# Side-chain changes in a nanobody against the RP1L1 doublecortin domain

The target was a doublecortin domain of mouse retinitis pigmentosa 1-like 1 protein (RP1L1). The site comprised a helix, its flanking loops and nearby strand residues. All structures and binding effects described here were computed, not measured.

Target sequence: RRLTLVKNGDPRRQQTVVLSHKNTRSLAAFLGKASELLRFPVKQVYTTRGKKVDSLQTLLDGPSVLVCAGNEAFRCLEME

Starting nanobody sequence: EVQLVESGGGLVQPGGSLRLSCAASGFTVSTSSMGWFRQAPGQEREFVAAIYRINGITDYSDSAEGRFTISRDNAKNTVYLQMNSLKPEDTGVYFCARGIWRDDDLYADVWGQGTQVTVSS

Here is the predicted structure of the unmutated complex.
Amino acid sequence: RRLTLVKNGDPRRQQTVVLSHKNTRSLAAFLGKASELLRFPVKQVYTTRGKKVDSLQTLLDGPSVLVCAGNEAFRCLEME
Amino acid sequence: EVQLVESGGGLVQPGGSLRLSCAASGFTVSTSSMGWFRQAPGQEREFVAAIYRINGITDYSDSAEGRFTISRDNAKNTVYLQMNSLKPEDTGVYFCARGIWRDDDLYADVWGQGTQVTVSS
């Protein structure tokens, strides 16, 4: 499945990643991949509504747009 | 030339501890994703632990979580695996690896020769 990763606080910085059970072994591995794609240290991911994603299963079955953050607090995406 | 040299393996009793070392040359460990894998005779090589280069997050297999700790020493350009509470099931050859990202996954592109760990009563 295809996910859109958006940098927390900077929605213009985004990347697309394909996620499957075969290509990602853990949430930690996903955070490492997100860090590579967005070129900053991603340590947490959230839904666009600010709910923390804390499992690989939620990534596989959940929303297709994720907000990627380091250690800072979640910031809502710019309103459409 | 890029090389990884593992050391620190040996024979240890169940419940014991070992610290494996992986000395790197030809590249900087602090800017690389690094991992440890192990292989018992007749088994496929399995993931044990990783430390990711950009975010510094560590990752562990289910069997390693809570018992093993991956770390690095930038001054010595060395990656470590501290193994505590060792069990006979941990017996195998332990390999250090450097990871690269291809498309959407992490692949090991450099392997060491391995160091034997034997946990025996």

Residues were numbered sequentially along each chain, without an antibody scheme. Each variant was made by changing the baseline, the best nanobody design up to that point.

## CDR2 and CDR3 along the target helix

The first variant combined I57A, W101F and D105N. Ile57 had rested against target Ala28, Leu31 and Lys43, and Asp105 had grazed target Asn23. Trp101 had covered target Gly32, Lys33 and Glu36, hydrogen-bonding to the last. With these changes, predicted binding came out far weaker than for the baseline. No reliable pose emerged; alanine may have been too short at position 57, although its effect was not isolated.

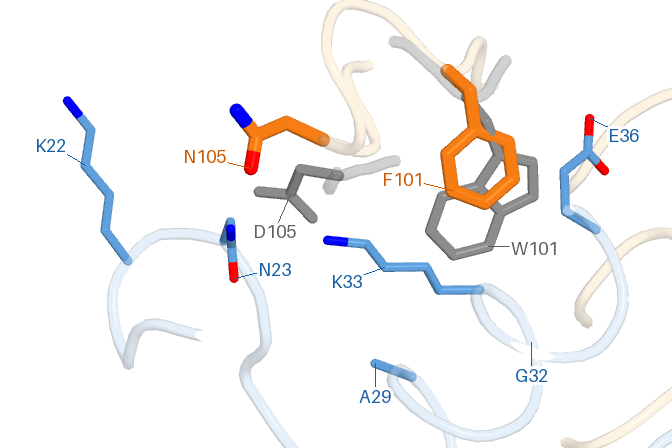
W101F and D105N near target Asn23, Lys33 and Glu36, with old side chains gray, new ones orange and target residues blue. These views use one predicted model apiece and draw its polar contacts as dashes; some don't hold up in repeat predictions, and the text doesn't count them.

R102V replaced a CDR3 arginine that had no lasting target contact. The variant was expected to bind on par with the baseline and was not kept. Valine likewise stayed clear of the target, which probably explained the indifference. Nearby, binder Asp104 traded its backbone hydrogen bond to target Lys33 for packing against Lys33 and Leu37.

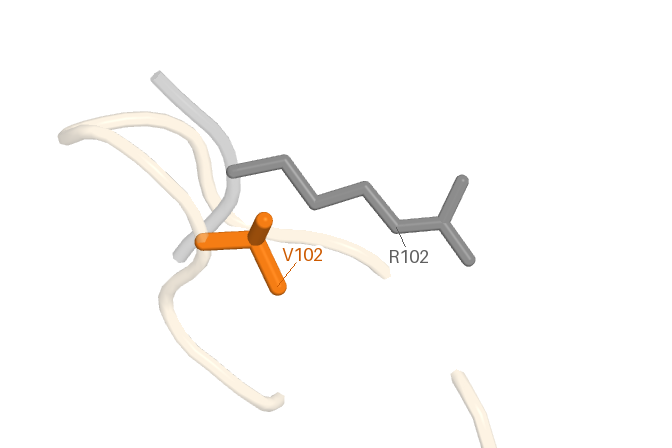
R102V, with no target residue close enough to be drawn.

I57M and D59L altered two CDR2 residues that met at target Ala28. Asp59 had also formed a salt bridge with target Arg25 and a hydrogen bond to Ser26. The pair made for a far worse predicted binder, which could not be placed with confidence. Leucine can supply neither polar interaction, a plausible contributor to the loss.

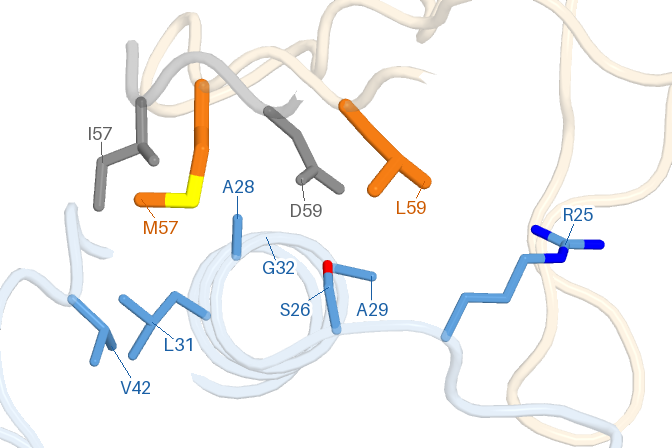
I57M and D59L near target Arg25, Ser26, Ala28 and Leu31.

I54V, D104I and D105N came next. Ile54 had lain against target Ser35, Glu36, Phe40 and Pro41, while the Asp104 backbone had bonded to target Lys33 and Asp105 had brushed Asn23. Per the model, these changes probably left affinity about the same, and the baseline stood. Val54 kept the same partners, Ile104 reached target Val17, Leu19, Asn23, Thr24 and Lys33, and Asn105 settled against Asn23. The wider contact brought no evident benefit.

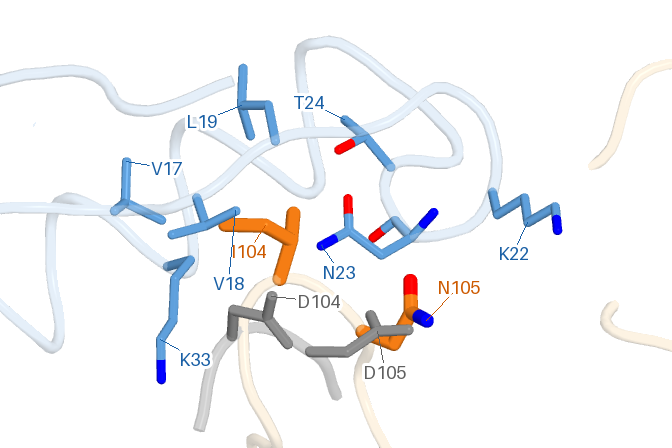
D104I and D105N near target Val17, Leu19, Asn23 and Lys33.

Y52L, D59N and D104H involved both loops. Tyr52 had hydrogen-bonded to target Arg25 and covered Ala28, Ala29 and Gly32; Asp59 had held target Arg25 and Ser26, and Asp104 had bonded to Lys33. The variant was predicted to be strongly affinity-lowering, and its pose was uncertain. Losing a flat ring over small helix residues, or the charge facing target Arg25, could have been responsible.

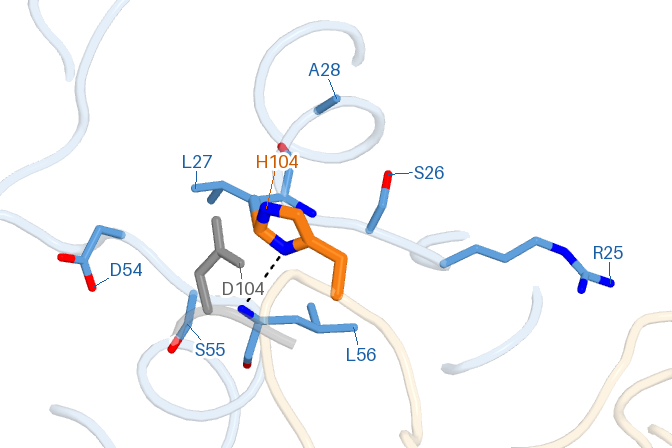
D104H near target Arg25, Leu27 and Asp54, with the old binder laid onto the new pose.

I57E and D59E replaced the isoleucine beside target Leu31 and the aspartate paired with target Arg25. The variant was modelled as associating less readily than the baseline, with no dependable pose. A charge at position 57 may have suited its largely nonpolar surroundings poorly, while Glu59 preserved the charge but lengthened its reach.

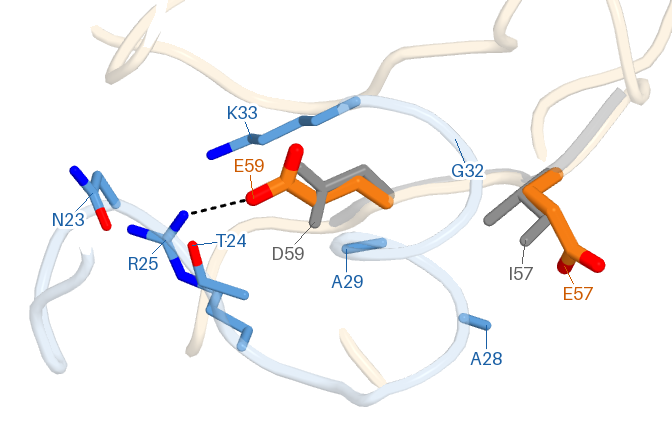
D59E and I57E near target Arg25, Ala28 and Lys33, with the old binder laid onto the new pose.

I57L alone moved the branch point of the side chain touching target Ala28, Leu31 and Lys43. With this change, computed binding came out slightly stronger, and the variant became the baseline. Leu57 retained only the contact with target Leu31. Its shape may have fitted more comfortably, but the contacts did not explain the gain.

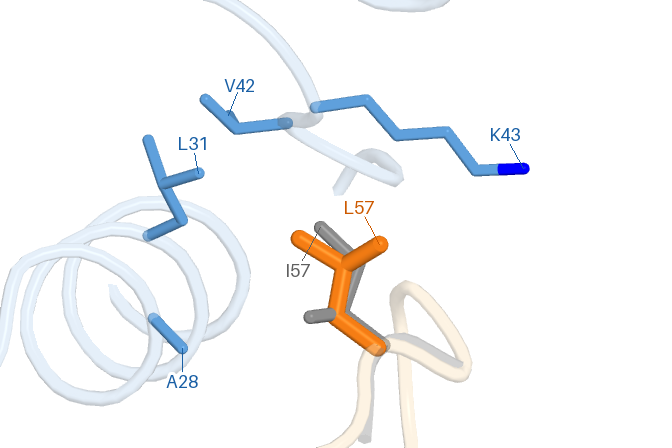
I57L among target Ala28, Leu31, Val42 and Lys43.

## The CDR2 tip and the neighboring CDR3 surface

N55T was paired with L57I, a reversion beside target Leu31. Asn55 had hydrogen-bonded to target Ser35 and the backbones of Leu31 and Val42, while resting on Pro41. The variant was expected to bind far more weakly, and no trustworthy pose was found. Because the reversion undid only a slight gain, N55T was the likelier cause: threonine lacks the amide that bridged these groups.

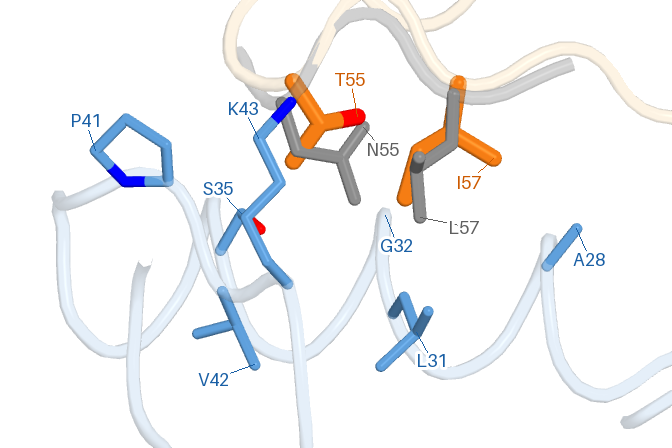
N55T and L57I near target Leu31, Ser35, Pro41 and Val42.

I54T and N55W changed adjacent residues that had both touched target Ser35 and Pro41. Together they made for a far worse binder in the prediction. The new contacts were uncertain, but a bulky indole seemed unlikely to reproduce the close hydrogen bonds of Asn55.

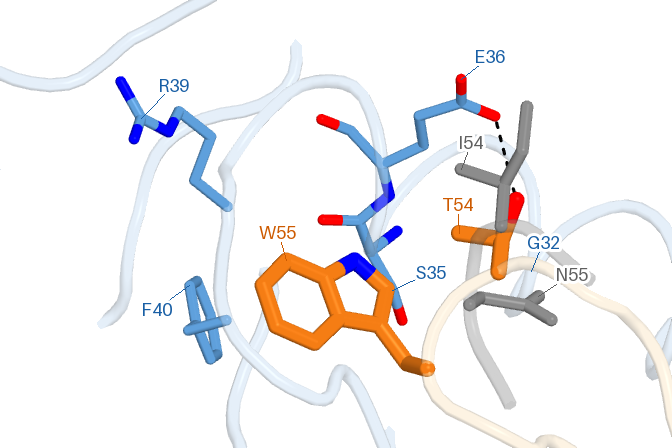
N55W and I54T near target Ser35, Glu36 and Phe40, with the old binder laid onto the new pose.

G99L and W101F lay in CDR3. Gly99 had made no steady contact, whereas Trp101 had lain along the target helix and hydrogen-bonded to Glu36. Per the model, the pair probably boosted affinity, and both were carried forward. Phe101 met target Lys33, Glu36 and Leu37, and binder Leu106 reached Lys33, although the salt bridge from Asp59 to target Arg25 lapsed. The indole hydrogen bond thus appeared dispensable. Leu99 stayed off the target and may have shaped the loop, but neither change could be credited alone.

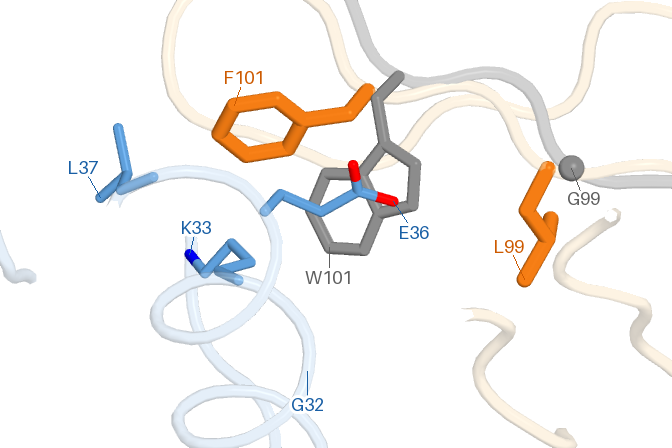
W101F and G99L with target Gly32, Lys33, Glu36 and Leu37.

I54H, T58W and F101H followed. Ile54 had spanned the end of the target helix and the next loop, Thr58 had grazed target Ala28, and Phe101 had covered target Lys33, Glu36 and Leu37. The variant was computed to be strongly affinity-lowering and gave no convincing pose. A more polar ring at 101 or added bulk in CDR2 might have disturbed the fit.

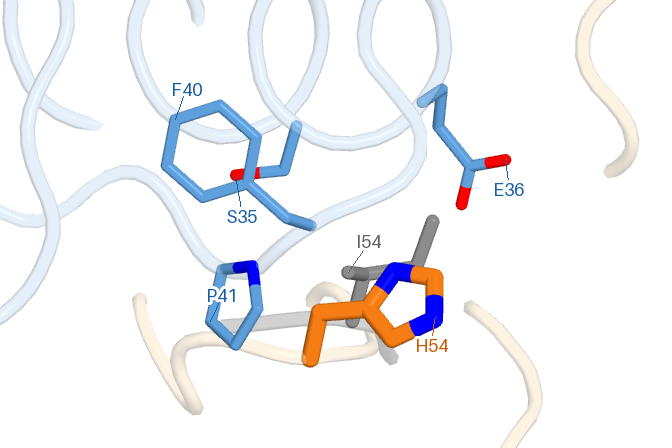
I54H beside target Ser35, Glu36, Phe40 and Pro41.

N55T, T58E and Y107E replaced the asparagine bonded to target Leu31, Ser35 and Val42, the threonine near target Ala28, and a tyrosine without stable contacts. The variant was predicted to associate far less readily. Thr55 made only a backbone hydrogen bond with target Lys43. Binder Asp59 regained its salt bridge to target Arg25, but this apparently could not compensate. Loss of the Asn55 network was again the likeliest explanation, though not an isolated one.

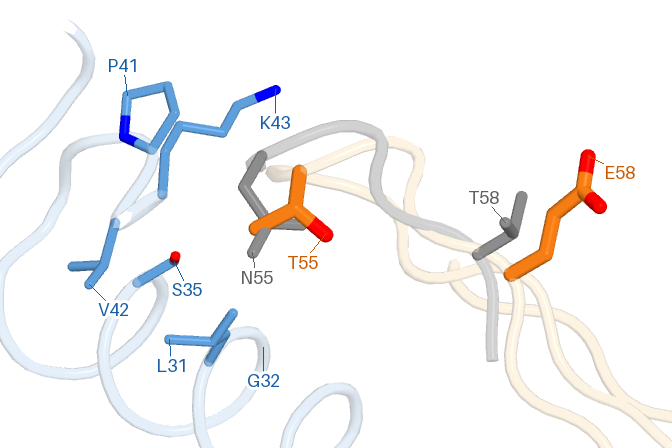
N55T and T58E with target Leu31, Ser35, Val42 and Lys43.

I54G, N55L and L57G recast the CDR2 tip, which had engaged target residues including Leu31, Ser35, Pro41 and Val42. With these changes, modelled binding came out far weaker, and the pose was unresolved. Leucine offers no side-chain hydrogen bonds, and the glycines probably removed packing and loosened the loop.

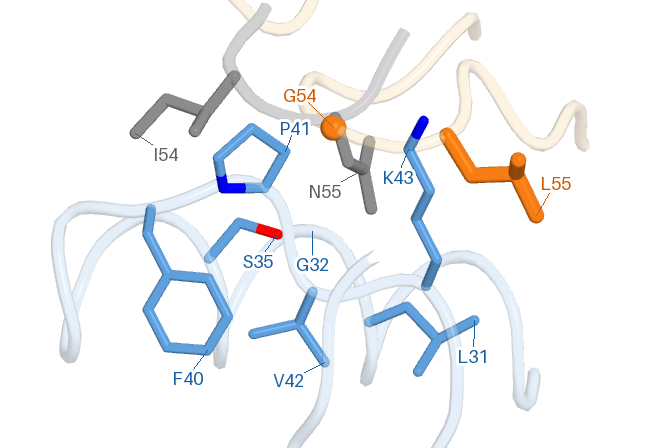
N55L and I54G near target Leu31, Ser35, Phe40 and Val42.

## CDR1 and the interface rim

S32Y, D103G and D105N were tested together. Binder Ser32 and Asp103 had lacked steady contacts, while Asp105 in this baseline had formed a salt bridge with target Lys33. Binding was expected to be on par with the baseline, which was retained. Tyr32 and Gly103 stayed off the target, and Asn105 only skimmed target Asn23. The return of the salt bridge between Asp59 and target Arg25 may have offset the loss at Lys33.

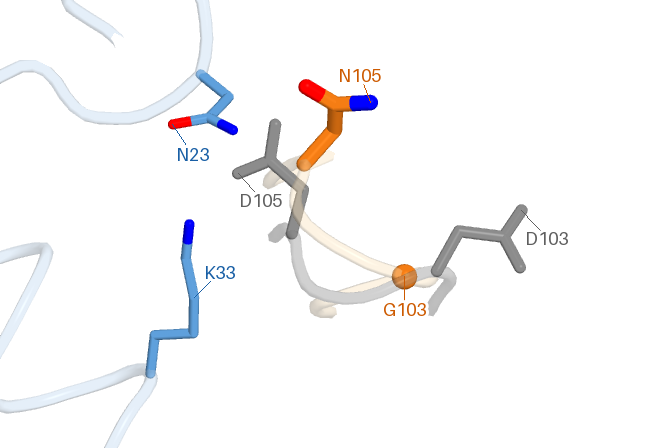
D105N and D103G near target Asn23 and Lys33.

T31R, S33N and T58E altered peripheral positions. Binder Thr31 had made no persistent contact, while Ser33 and Thr58 had lightly touched target Glu36 and Ala28, respectively. The combination made for a better predicted binder and became the baseline. Asn33 hydrogen-bonded to target Glu36, Arg31 remained unengaged, and Glu58 still only grazed Ala28. Binder Asp59 recovered its salt bridge to target Arg25 as Asp105 lost its own to Lys33. The longer reach of asparagine was a plausible source of the gain, but no variant separated the three changes.

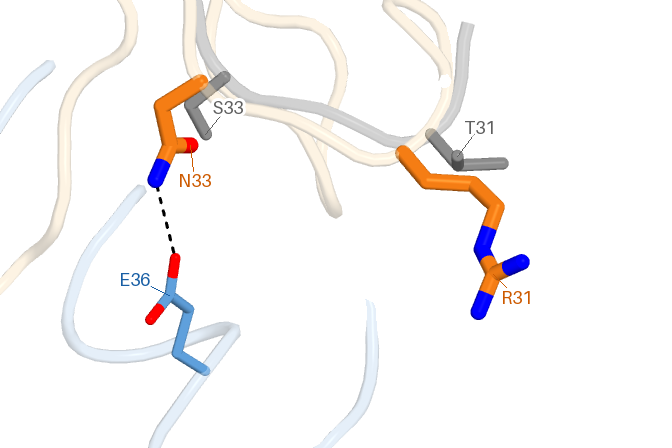
S33N and T31R with target Glu36.

## CDR2 at the ends of the target helix

I54S put a small polar residue where isoleucine had contacted target Ser35, Glu36, Phe40 and Pro41. Per the model, it probably did not alter affinity appreciably, and it was not adopted. Ser54 touched only target Ser35, while binder Asn55 and Leu57 gained contact with target Lys43. The broad packing of Ile54 therefore seemed either minor or easily compensated.

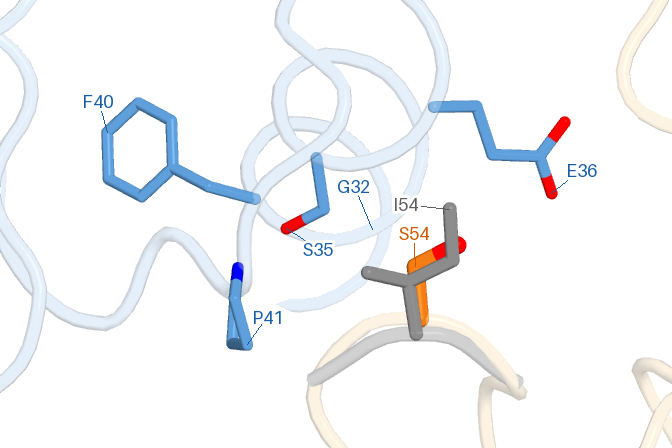
I54S with target Ser35, Glu36, Phe40 and Pro41.

I54L placed an isomer of isoleucine against the same patch. The variant was predicted to be affinity-preserving, and the baseline was kept. Leu54 contacted target Ser35 and Glu36 but not Phe40 or Pro41, again suggesting a tolerant position.

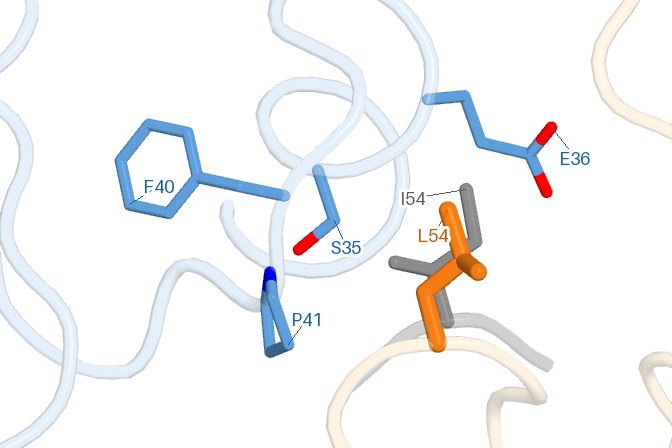
I54L with target Ser35, Glu36, Phe40 and Pro41.

D59T replaced the aspartate that had paired with target Arg25, hydrogen-bonded to Ser26 and rested on Ala28. The variant was computed to associate far less readily and had no reliable pose. As a single change, it tied the loss to position 59. An earlier baseline had improved while losing the salt bridge, so the hydrogen bond and shape of aspartate probably mattered alongside its charge.

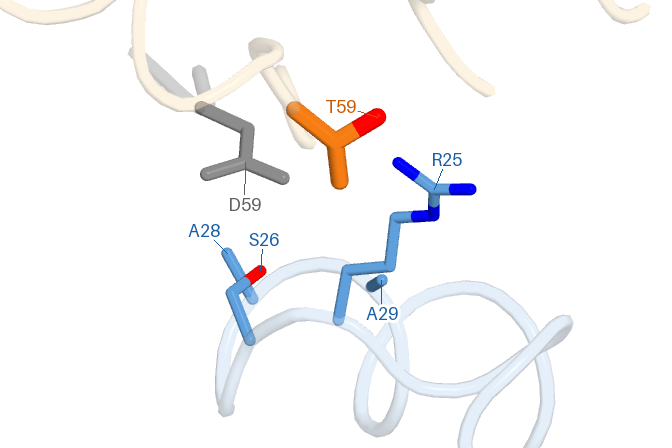
D59T near target Arg25, Ser26, Ala28 and Ala29.

## The interface as a whole

The best design carried T31R, S33N, I57L, T58E, G99L and W101F. It was predicted to bind far better than the starting nanobody, with moderate confidence in the modelled interface.

Final nanobody sequence: EVQLVESGGGLVQPGGSLRLSCAASGFTVSRSNMGWFRQAPGQEREFVAAIYRINGLEDYSDSAEGRFTISRDNAKNTVYLQMNSLKPEDTGVYFCARLIFRDDDLYADVWGQGTQVTVSS

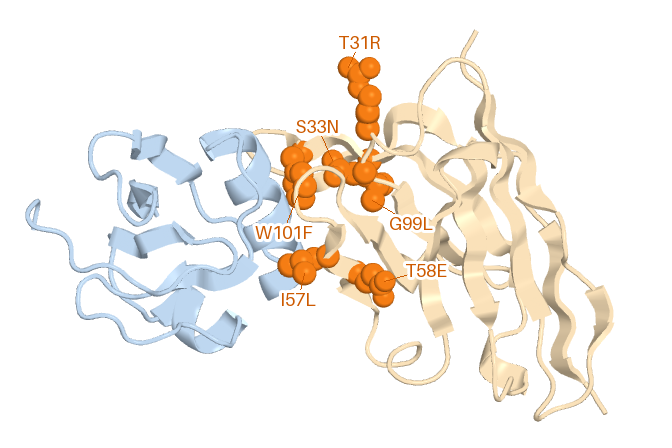
The whole final complex, with the target pale blue, the binder pale orange and side chains differing from the start as orange spheres.

The predictions favored two precise polar anchors in CDR2: Asn55, bridging target Ser35 and the backbones of Leu31 and Val42, and Asp59, facing target Arg25 and Ser26. Between them, they favored a branched hydrophobic residue at binder position 57, with leucine slightly ahead of isoleucine. Aromatic rings at binder positions 52 and 101 covered the target helix around Ala29 and Gly32, although neither was tested alone. Binder Arg53 and Asn33 supplied a positive charge and a hydrogen bond to target Glu36, and the CDR3 backbone bonded to target Asn23 and Lys33.

Binder position 54 accepted valine, leucine or serine, and several changes across positions 102 to 105 had little predicted effect. The predictions argued most clearly against replacing Asn55 or Asp59, since every variant that did so fared worse, even with similar side chains. More tentatively, they disfavored very small or charged residues at 57, leucine at 52 and histidine at 101.